# Nanobody recognition of a Polyangium PLAT/LH2 domain

The target was a PLAT/LH2 domain-containing protein from an unclassified Polyangium, represented by a sequence that may be one domain of it: MARDYLISARTCSVEDADNDDSYIYLTINGSTGRLNNHHLHSPSRDDFETGATDVYRINAPNLGTIRNMIVRISGNDGWCFEWIKVTDVATGANWRVTYNAFIDGDSEWPPIVYCPLEGRHEGVCSAQ

The starting binder was a nanobody (VHH) of 112 residues: EVQLVESGGGLVQAGGSLRLSCVASGIDVRTNYLAWYRQPPGNERDWVATIVRHKIKYADSVKGRFTVSRDNAKNTLYLQMNSLEPEDTATYYCWDELRKIWGQGTLVTVSS

Predicted complex (target, then binder):
């Protein structure tokens, strides 16, 4: 059964933190389901401005307890994010992952950030 | 806990060269917003250079003489200083902009 989730993403407040020119994709692996490679985008506004919190309402399979998140960037720009939070609208349950660093599509590193939660509601991400 | 530890300072003759290191722990130098600052004796800290992602910027006073680089395997930021002048005499600091953390500093003295 599909469920509504809020995805909140906080862009860092430093110069060059914003992402103008690249696509941000989120994968959420839950105990009962998966959101796969979902494009975080609002067609009516600028996403990921410096110091902003962007909120996306999505419909997805029931994810149950969230085990991890994966952030991927595609394109030649970077994005500095402090945290991403996922909230189950029906229950108010939420999970928050913190990175406070850059993910970058124009670098020698894979453009992927892995965010384990491991049974917790808060986790710390790392670049892959 | 995030730490930045500078080393490599010392006494050098004008026209000489010196390489400073900033070893980071608790953060990844690849993905962070890092900078070098310096504080001449009796003066305020001055910006020297910034590195973020693949972008590097330098203060006008050091352009062409100083070069910033990273060794990602050692999680270390470097400042290569060439053609040193007495006016480069200062304590040099590594700075993490995202966390607002300074290193302890390393003293560079350039004699005429």
């Amino acid at each position: 059964m599909a469920r509504d989730y809020l995805i909140s993403a906080r862009t860092c407040s430093v110069e060059d933190a914003d992402n103008d020119d690249s696509y941000i994709y989120l994968t959420i692996n839950g105990s009962t389901g998966r959101l796969n490679n979902h494009h975080l985008h609002s067609p009516s506004r600028d996403d990921f401005e410096t110091g902003a919190t962007d909120v996306y309402r999505i419909n997805a399979p029931n994810l149950g307890t969230i085990r991890n998140m994966i952030v991927r960037i595609s394109g030649n720009d970077g994005w500095c994010f402090e945290w991403i939070k996922v909230t189950d609208v029906a229950t108010g349950a939420n999970w928050r992952v913190t990175y406070n660093a850059f993910i970058d599509g124009d670098s020698e590193w894979p453009p992927i950030v892995y965010c384990p939660l491991e049974g917790r509601h808060e986790g710390v991400c790392s670049a892959q | 806990e995030v730490q930045l530890v500078e080393s490599g300072g010392g006494l050098v003759q004008a026209g000489g060269s010196l390489r400073l290191s900033c070893v980071a722990s608790g953060i990844d130098v690849r993905t962070n917003y890092l900078a070098w600052y310096r504080q001449p004796p009796g003066n305020e800290r001055d910006w020297v250079a910034t590195i973020v992602r693949h972008k590097i910027k330098y203060a006008d006073s050091v352009k062409g003489r100083f070069t910033v680089s990273r060794d990602n395997a050692k999680n270390t930021l470097y400042l290569q200083m060439n053609s040193l002048e007495p006016e480069d005499t200062a304590t040099y600091y590594c700075w993490d902009e995202l966390r607002k953390i300074w290193g302890q500093g390393t003293l560079v003295t350039v004699s005429s």

The site combined strand residues of the target, including Cys80, Asn100, Phe102 and Asp104, with loops bearing Val14, Glu15, Asp77 and Trp109. In the nanobody, numbered sequentially along its chain, CDR1 and CDR2 converged on target Phe102. CDR2 also reached the target's Asp77 and Asp104, while CDR3 lay against its Val14, Cys80 and Asn100.

All structures and binding effects described here were predicted by computation, and none was measured in a laboratory. Each variant was made from, and compared with, the best design so far, called the parent.

1. R53H, in CDR2, lowered the predicted affinity. Arg53 had formed salt bridges with target Asp77 and Asp104 and rested against Gly78 and Phe102. Histidine still touched Phe102 and hydrogen-bonded to Asp104, but made neither salt bridge, probably because it is shorter and mostly uncharged. New interactions from binder His54 and Lys57 did not make up the difference.

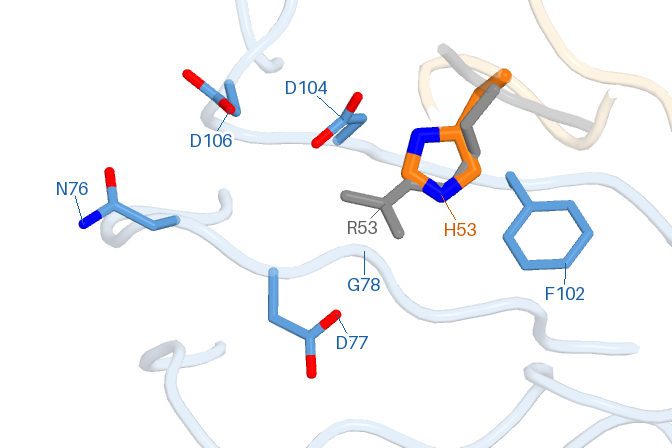
R53H near target Asp77, Phe102 and Asp104, with the old side chain in gray, the new one in orange and target residues in blue. In every panel, a dashed line is a polar contact in that particular model; some don't hold up in repeat predictions, and the text doesn't count them.

2. T31I and Y33P, both in CDR1, together scored far below the parent. Thr31 had shared a backbone hydrogen bond with target Phe102, and Tyr33 had covered target Val14, Glu15 and Phe102. The variant could not be placed reliably on the target. Proline removes both the aromatic ring and a backbone NH, a plausible cost, but the substitutions were not tested separately.

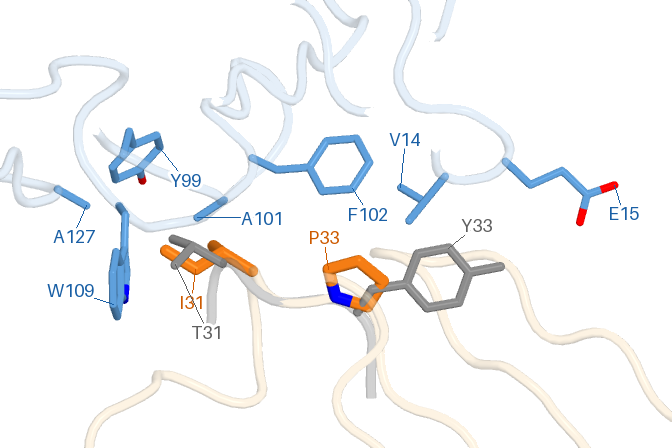
T31I and Y33P beside target Val14, Glu15 and Phe102.

3. With I56P in CDR2 and L98F in CDR3, the modelled interaction became much weaker. Ile56 had made no persistent target contact, whereas Leu98 had occupied a nonpolar patch formed by target Cys12, Val14 and Cys80. No dependable binding geometry emerged. Proline may have distorted the binder's backbone, phenylalanine may have crowded the patch, or both.

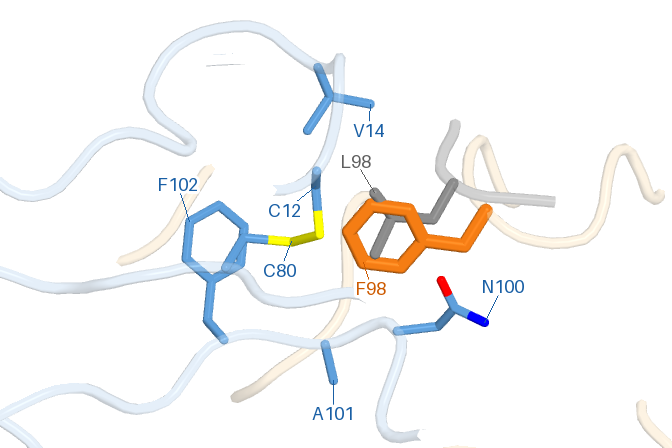
L98F with target Cys12, Val14 and Cys80.

4. The predicted effect of N32F, in CDR1, was negative. Asn32 had only grazed target Asn100 and Ala101, and with phenylalanine the arrangement of the complex became uncertain. Since there was little direct contact to lose, the rigid ring may instead have disturbed the loop between binder Thr31 and Tyr33.

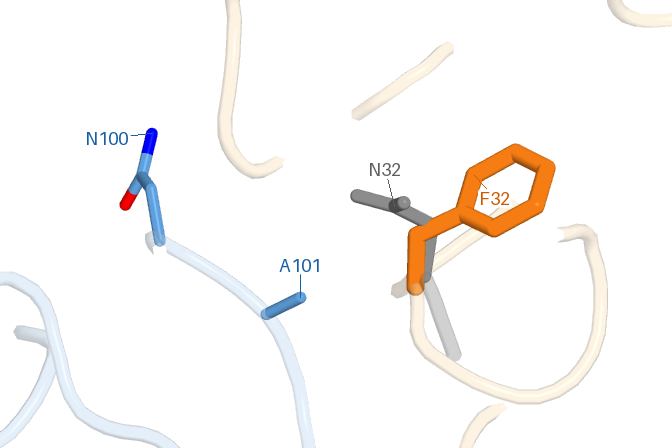
N32F next to target Asn100 and Ala101.

5. A variant combining H54K in CDR2 with L98F scored below the parent. His54 had lain at the fringe of target Asp104 and Asp106, where a positive charge might seem suitable, but the new model was too uncertain to assign contacts. Both variants containing Phe98 had now lost ground, which cast suspicion on the ring without isolating its effect.

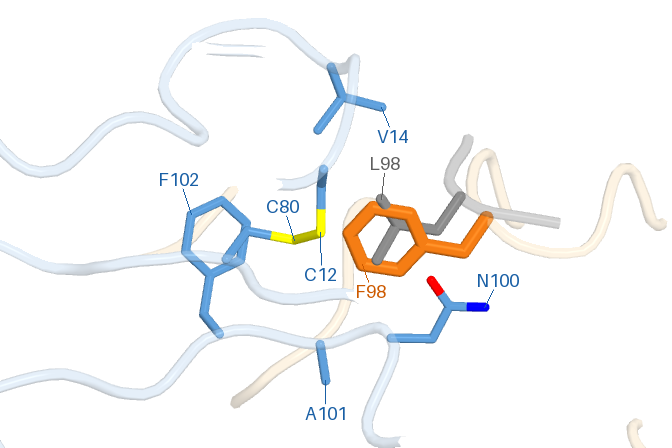
L98F among target Val14, Cys80, Asn100 and Phe102.

6. V52P, in CDR2, sharply lowered the predicted affinity. Val52 had leaned on the ring of target Phe102, and the variant had no well-defined position on the target. Proline is also nonpolar, so its constraint on the backbone, immediately before binder Arg53, was the likelier difficulty.

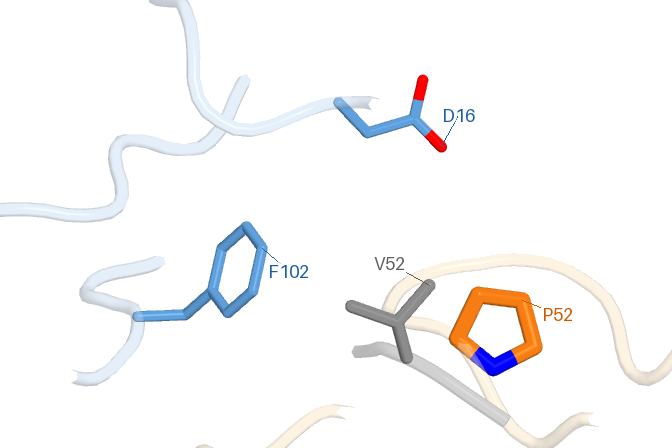
V52P with target Asp16 and Phe102.

7. R30F, in CDR1, weakened the modelled interaction. Arg30 had lain against target Trp109; phenylalanine kept that contact and added target Glu108. Touching more residues was therefore no guarantee of improvement. A cationic side chain may suit a tryptophan with an acidic neighbor better than a neutral ring does.

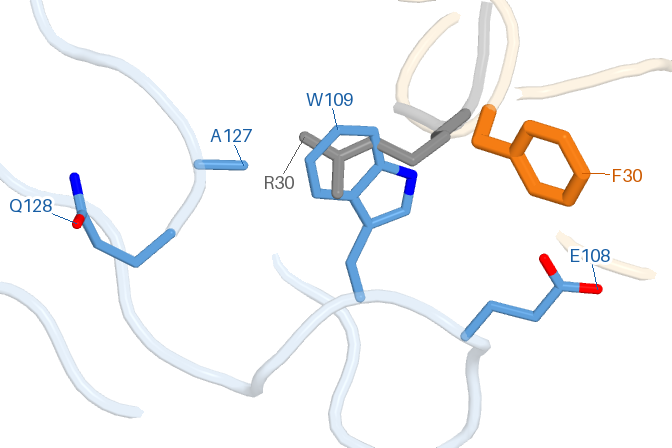
R30F beside target Glu108 and Trp109.

8. T31V scored about level with the parent and was not retained. Valine preserved the backbone hydrogen bond to target Phe102 and added packing against Ala101 and Phe102. It has nearly the shape of threonine, so the result suggested that the hydroxyl was dispensable and the extra packing of little net value.

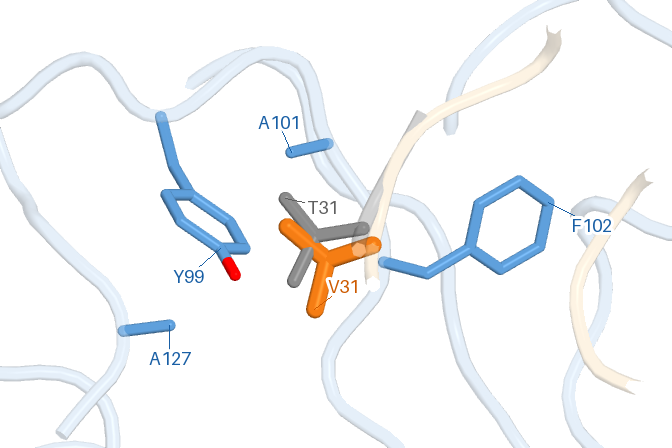
T31V alongside target Ala101 and Phe102.

9. R53S had a negative predicted effect. Serine hydrogen-bonded to target Asp104 but gave up arginine's salt bridges and packing. Elsewhere, binder His54, Lys57 and Arg70 gained contacts with target Asp104, Asp16 and Trp109, respectively. As with histidine, such gains apparently could not replace a long cation spanning the target's Asp77 and Asp104.

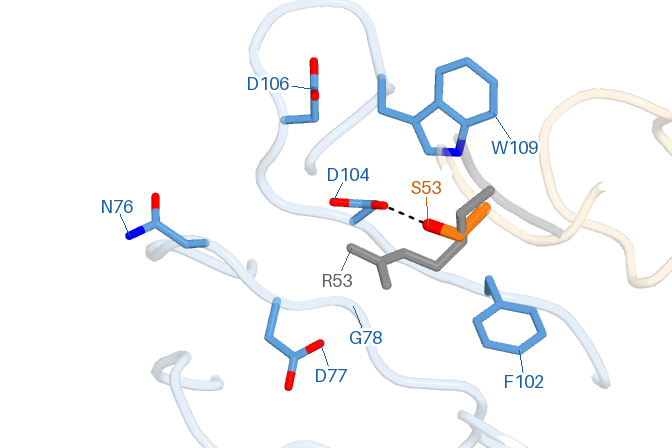
R53S with target Asp77, Gly78, Phe102 and Asp104.

10. D28P, in CDR1, raised the predicted affinity, and this variant became the parent. Neither aspartate nor proline held a steady contact with the target, although binder Leu98 gained a backbone hydrogen bond to target Asn100. Local contacts did not explain the gain. Proline may have stiffened the loop in a useful shape, or losing a negative charge may have helped near an acidic site.

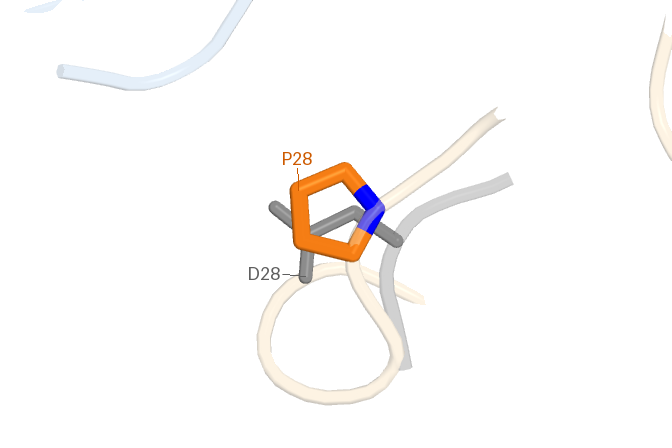
D28P, with no target residue close enough to be drawn.

11. N32M and L98I together made the modelled interaction stronger, and both were carried forward with Pro28. Asn32 had brushed target Phe102 in the parent, while methionine made no lasting contact. Ile98 kept target Val14, Cys80 and Asn100, gained Phe102, and gave up Cys12 and the backbone hydrogen bond. Binder Arg53 also gained packing against target Asp77. Isoleucine may have fitted the nonpolar patch better, but neither substitution could be credited alone.

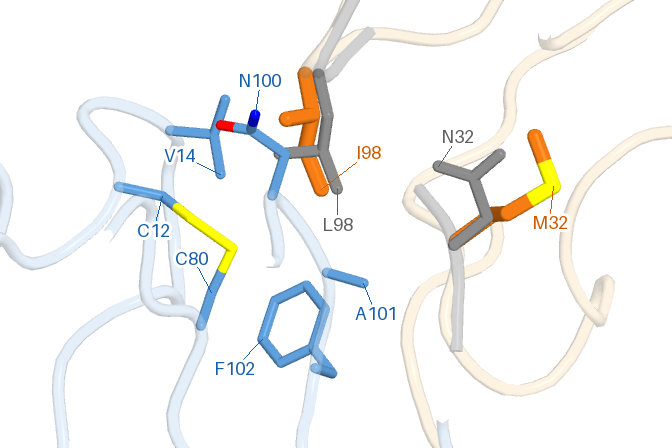
N32M and L98I near target Val14, Cys80, Asn100 and Phe102.

12. I98L with R99K, both in CDR3, scored far below the new parent. The restored leucine touched more of the target, adding Cys12 and Ala101. Lysine kept arginine's hydrogen bond to the target Asn100 backbone and added one to Tyr99, but no longer packed against Asn100. Binder Tyr33, Arg53 and Glu97 each lost some packing, suggesting that the local gains came at the expense of the wider fit.

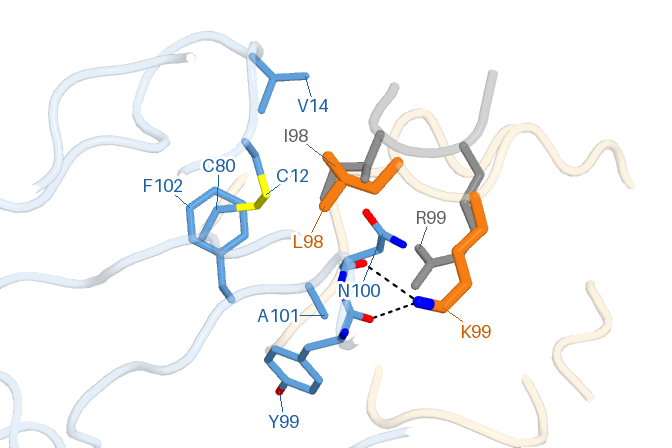
I98L and R99K with target Val14, Cys80, Tyr99 and Asn100.

13. Predicted affinity was much lower with T31R. Arginine retained the backbone pairing with target Phe102, added hydrogen bonds to the backbones of Phe102 and Pro110, and reached Trp109 and Ala127. However, binder Arg53 lost packing against target Asp77 and Asp104, and binder Asn72 lost its packing against Trp109. Accommodating the long side chain may have displaced more valuable contacts.

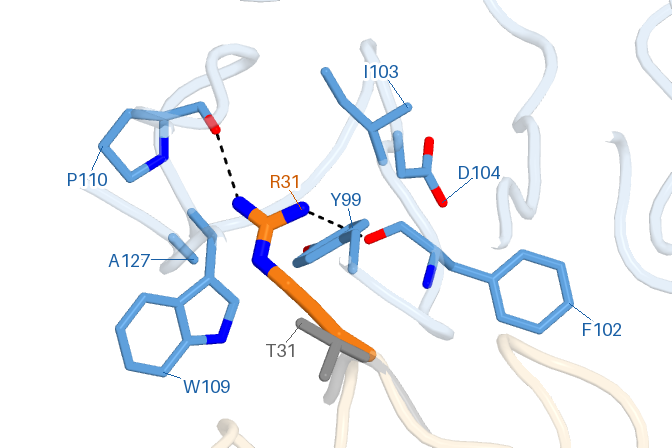
T31R among target Phe102, Trp109, Pro110 and Ala127.

14. R30S had a strongly negative predicted effect. Serine still touched target Trp109, and binder Pro28, His54 and Asn72 gained contacts, so the contact pattern alone did not account for the decline. Taken with R30F, the result suggested that arginine's charge and reach mattered, perhaps through a cation–π interaction with the tryptophan.

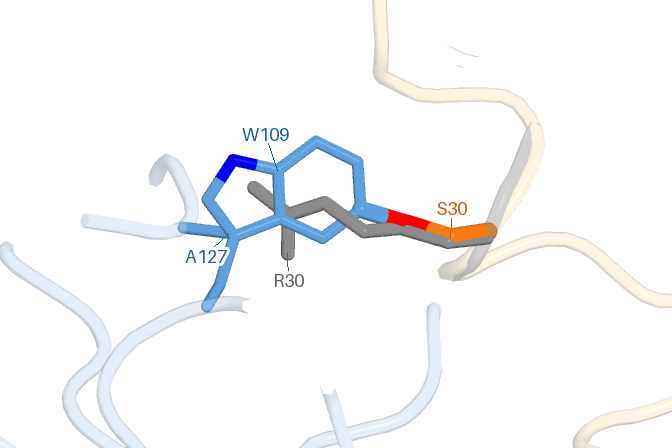
R30S beside target Trp109 and Ala127.

15. The CDR3 pair E97Q and R99K made the modelled interaction weaker. Gln97 lay against target Val14 as glutamate had, and Lys99 preserved both the hydrogen bond and the packing at target Asn100. Binder His54 gained contacts with target Asp106, while binder Asn72 lost its packing against target Trp109. These shifts offered no clear explanation, although both variants containing Lys99 had fallen below the parent.

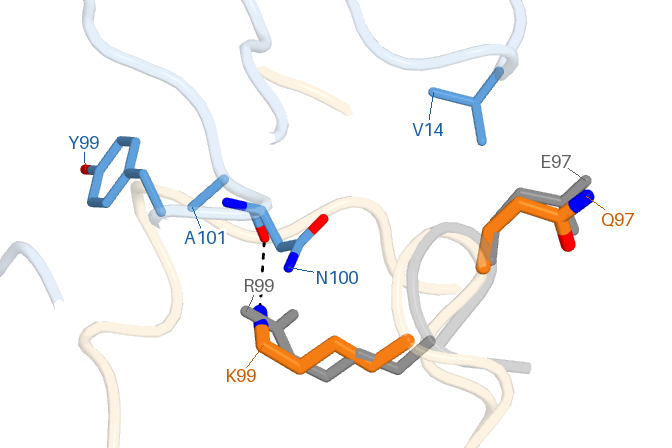
E97Q and R99K near target Val14 and Asn100.

16. R53K combined with R99S gave a far lower predicted affinity. Lys53 kept the salt bridge to target Asp77 but made none to Asp104, contacting target Asp16 instead. Ser99 lost arginine's hold on target Asn100. Either loss could have been responsible, though the contacts suggested that lysine's single amino group could not span the two aspartates as arginine's broad guanidinium did.

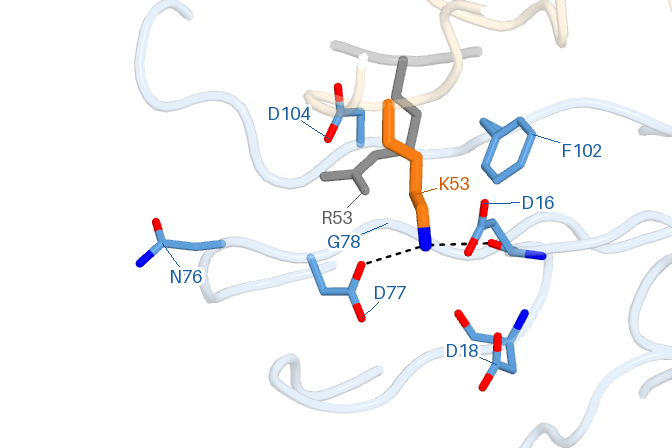
R53K with target Asp16, Asp77 and Asp104.

17. T31L scored far below the parent. Leucine maintained the backbone hydrogen bond and added packing against target Phe102, but binder Arg53 lost packing against target Asp77, Gly78 and Asp104. The resemblance to T31R suggested that side chains larger than threonine or valine at position 31 unsettled the neighboring CDR2 contacts.

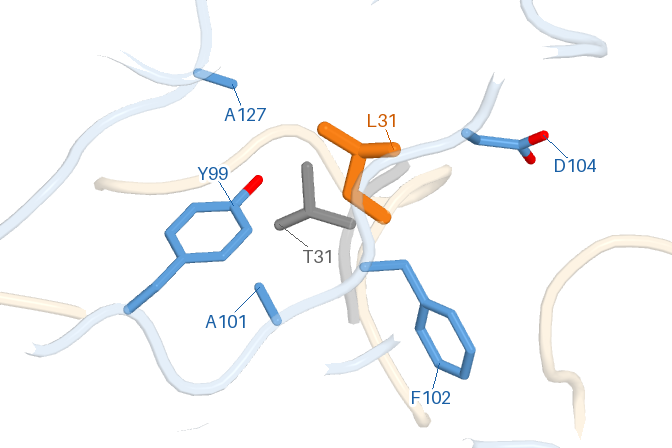
T31L beside target Ala101, Phe102 and Asp104.

18. T31V with Y33H left the predicted affinity essentially unchanged, and the parent was kept. Valine again preserved the backbone bond and touched target Ala101 and Phe102. His33 covered target Val14 and Phe102 as tyrosine had, and replaced packing against Glu15 with a hydrogen bond to its backbone. A smaller aromatic ring thus appeared adequate, at least alongside Val31.

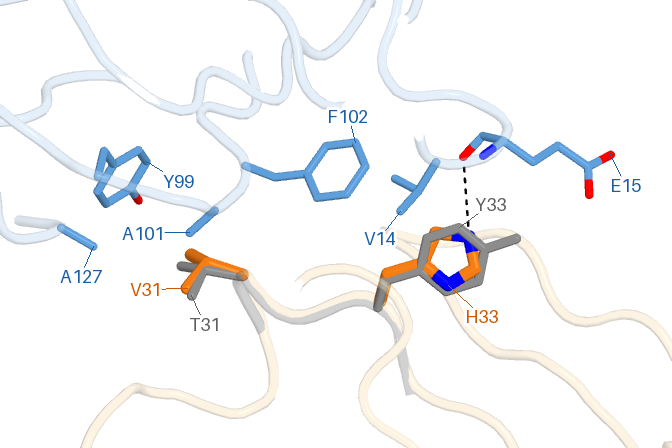
T31V and Y33H with target Val14, Glu15, Ala101 and Phe102.

The best design was variant 11, which carried D28P, N32M and L98I. It scored far above the starting nanobody, and its interface was predicted with confidence. Its sequence was: EVQLVESGGGLVQAGGSLRLSCVASGIPVRTMYLAWYRQPPGNERDWVATIVRHKIKYADSVKGRFTVSRDNAKNTLYLQMNSLEPEDTATYYCWDEIRKIWGQGTLVTVSS

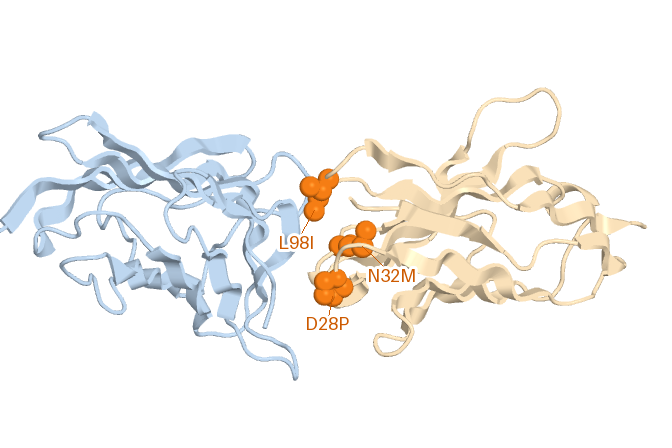
The whole final complex, with the target in pale blue, the binder in pale orange and the side chains that differ from the start as orange spheres.

For this target, the predictions favored a binder that surrounded its Phe102 with closely fitting side chains and met its acidic residues with positive charge. Binder position 53 was best served by arginine, which bridged target Asp77 and Asp104 as histidine, serine and lysine did not. Arginine was also preferred at binder position 30, against target Trp109, and probably at 99, against target Asn100, although position 99 was changed only in paired substitutions. In the final model, binder Lys55 and Lys57 added salt bridges to target Asp16 and Glu15, respectively.

Around target Phe102 and Val14, the models favored a small β-branched residue at binder position 31, valine at 52, an aromatic ring at 33 and an aliphatic side chain at 98, with Ile98 and Met32 the best combination tried. Proline was favored at binder position 28, away from direct contact. The predictions argued against proline at 52, long side chains at 31 and phenylalanine at 32, and less directly against proline at 33 or 56 and phenylalanine at 98. Additional contacts brought no predicted benefit when they came with a loosening of binder Arg53 from the target's paired aspartates.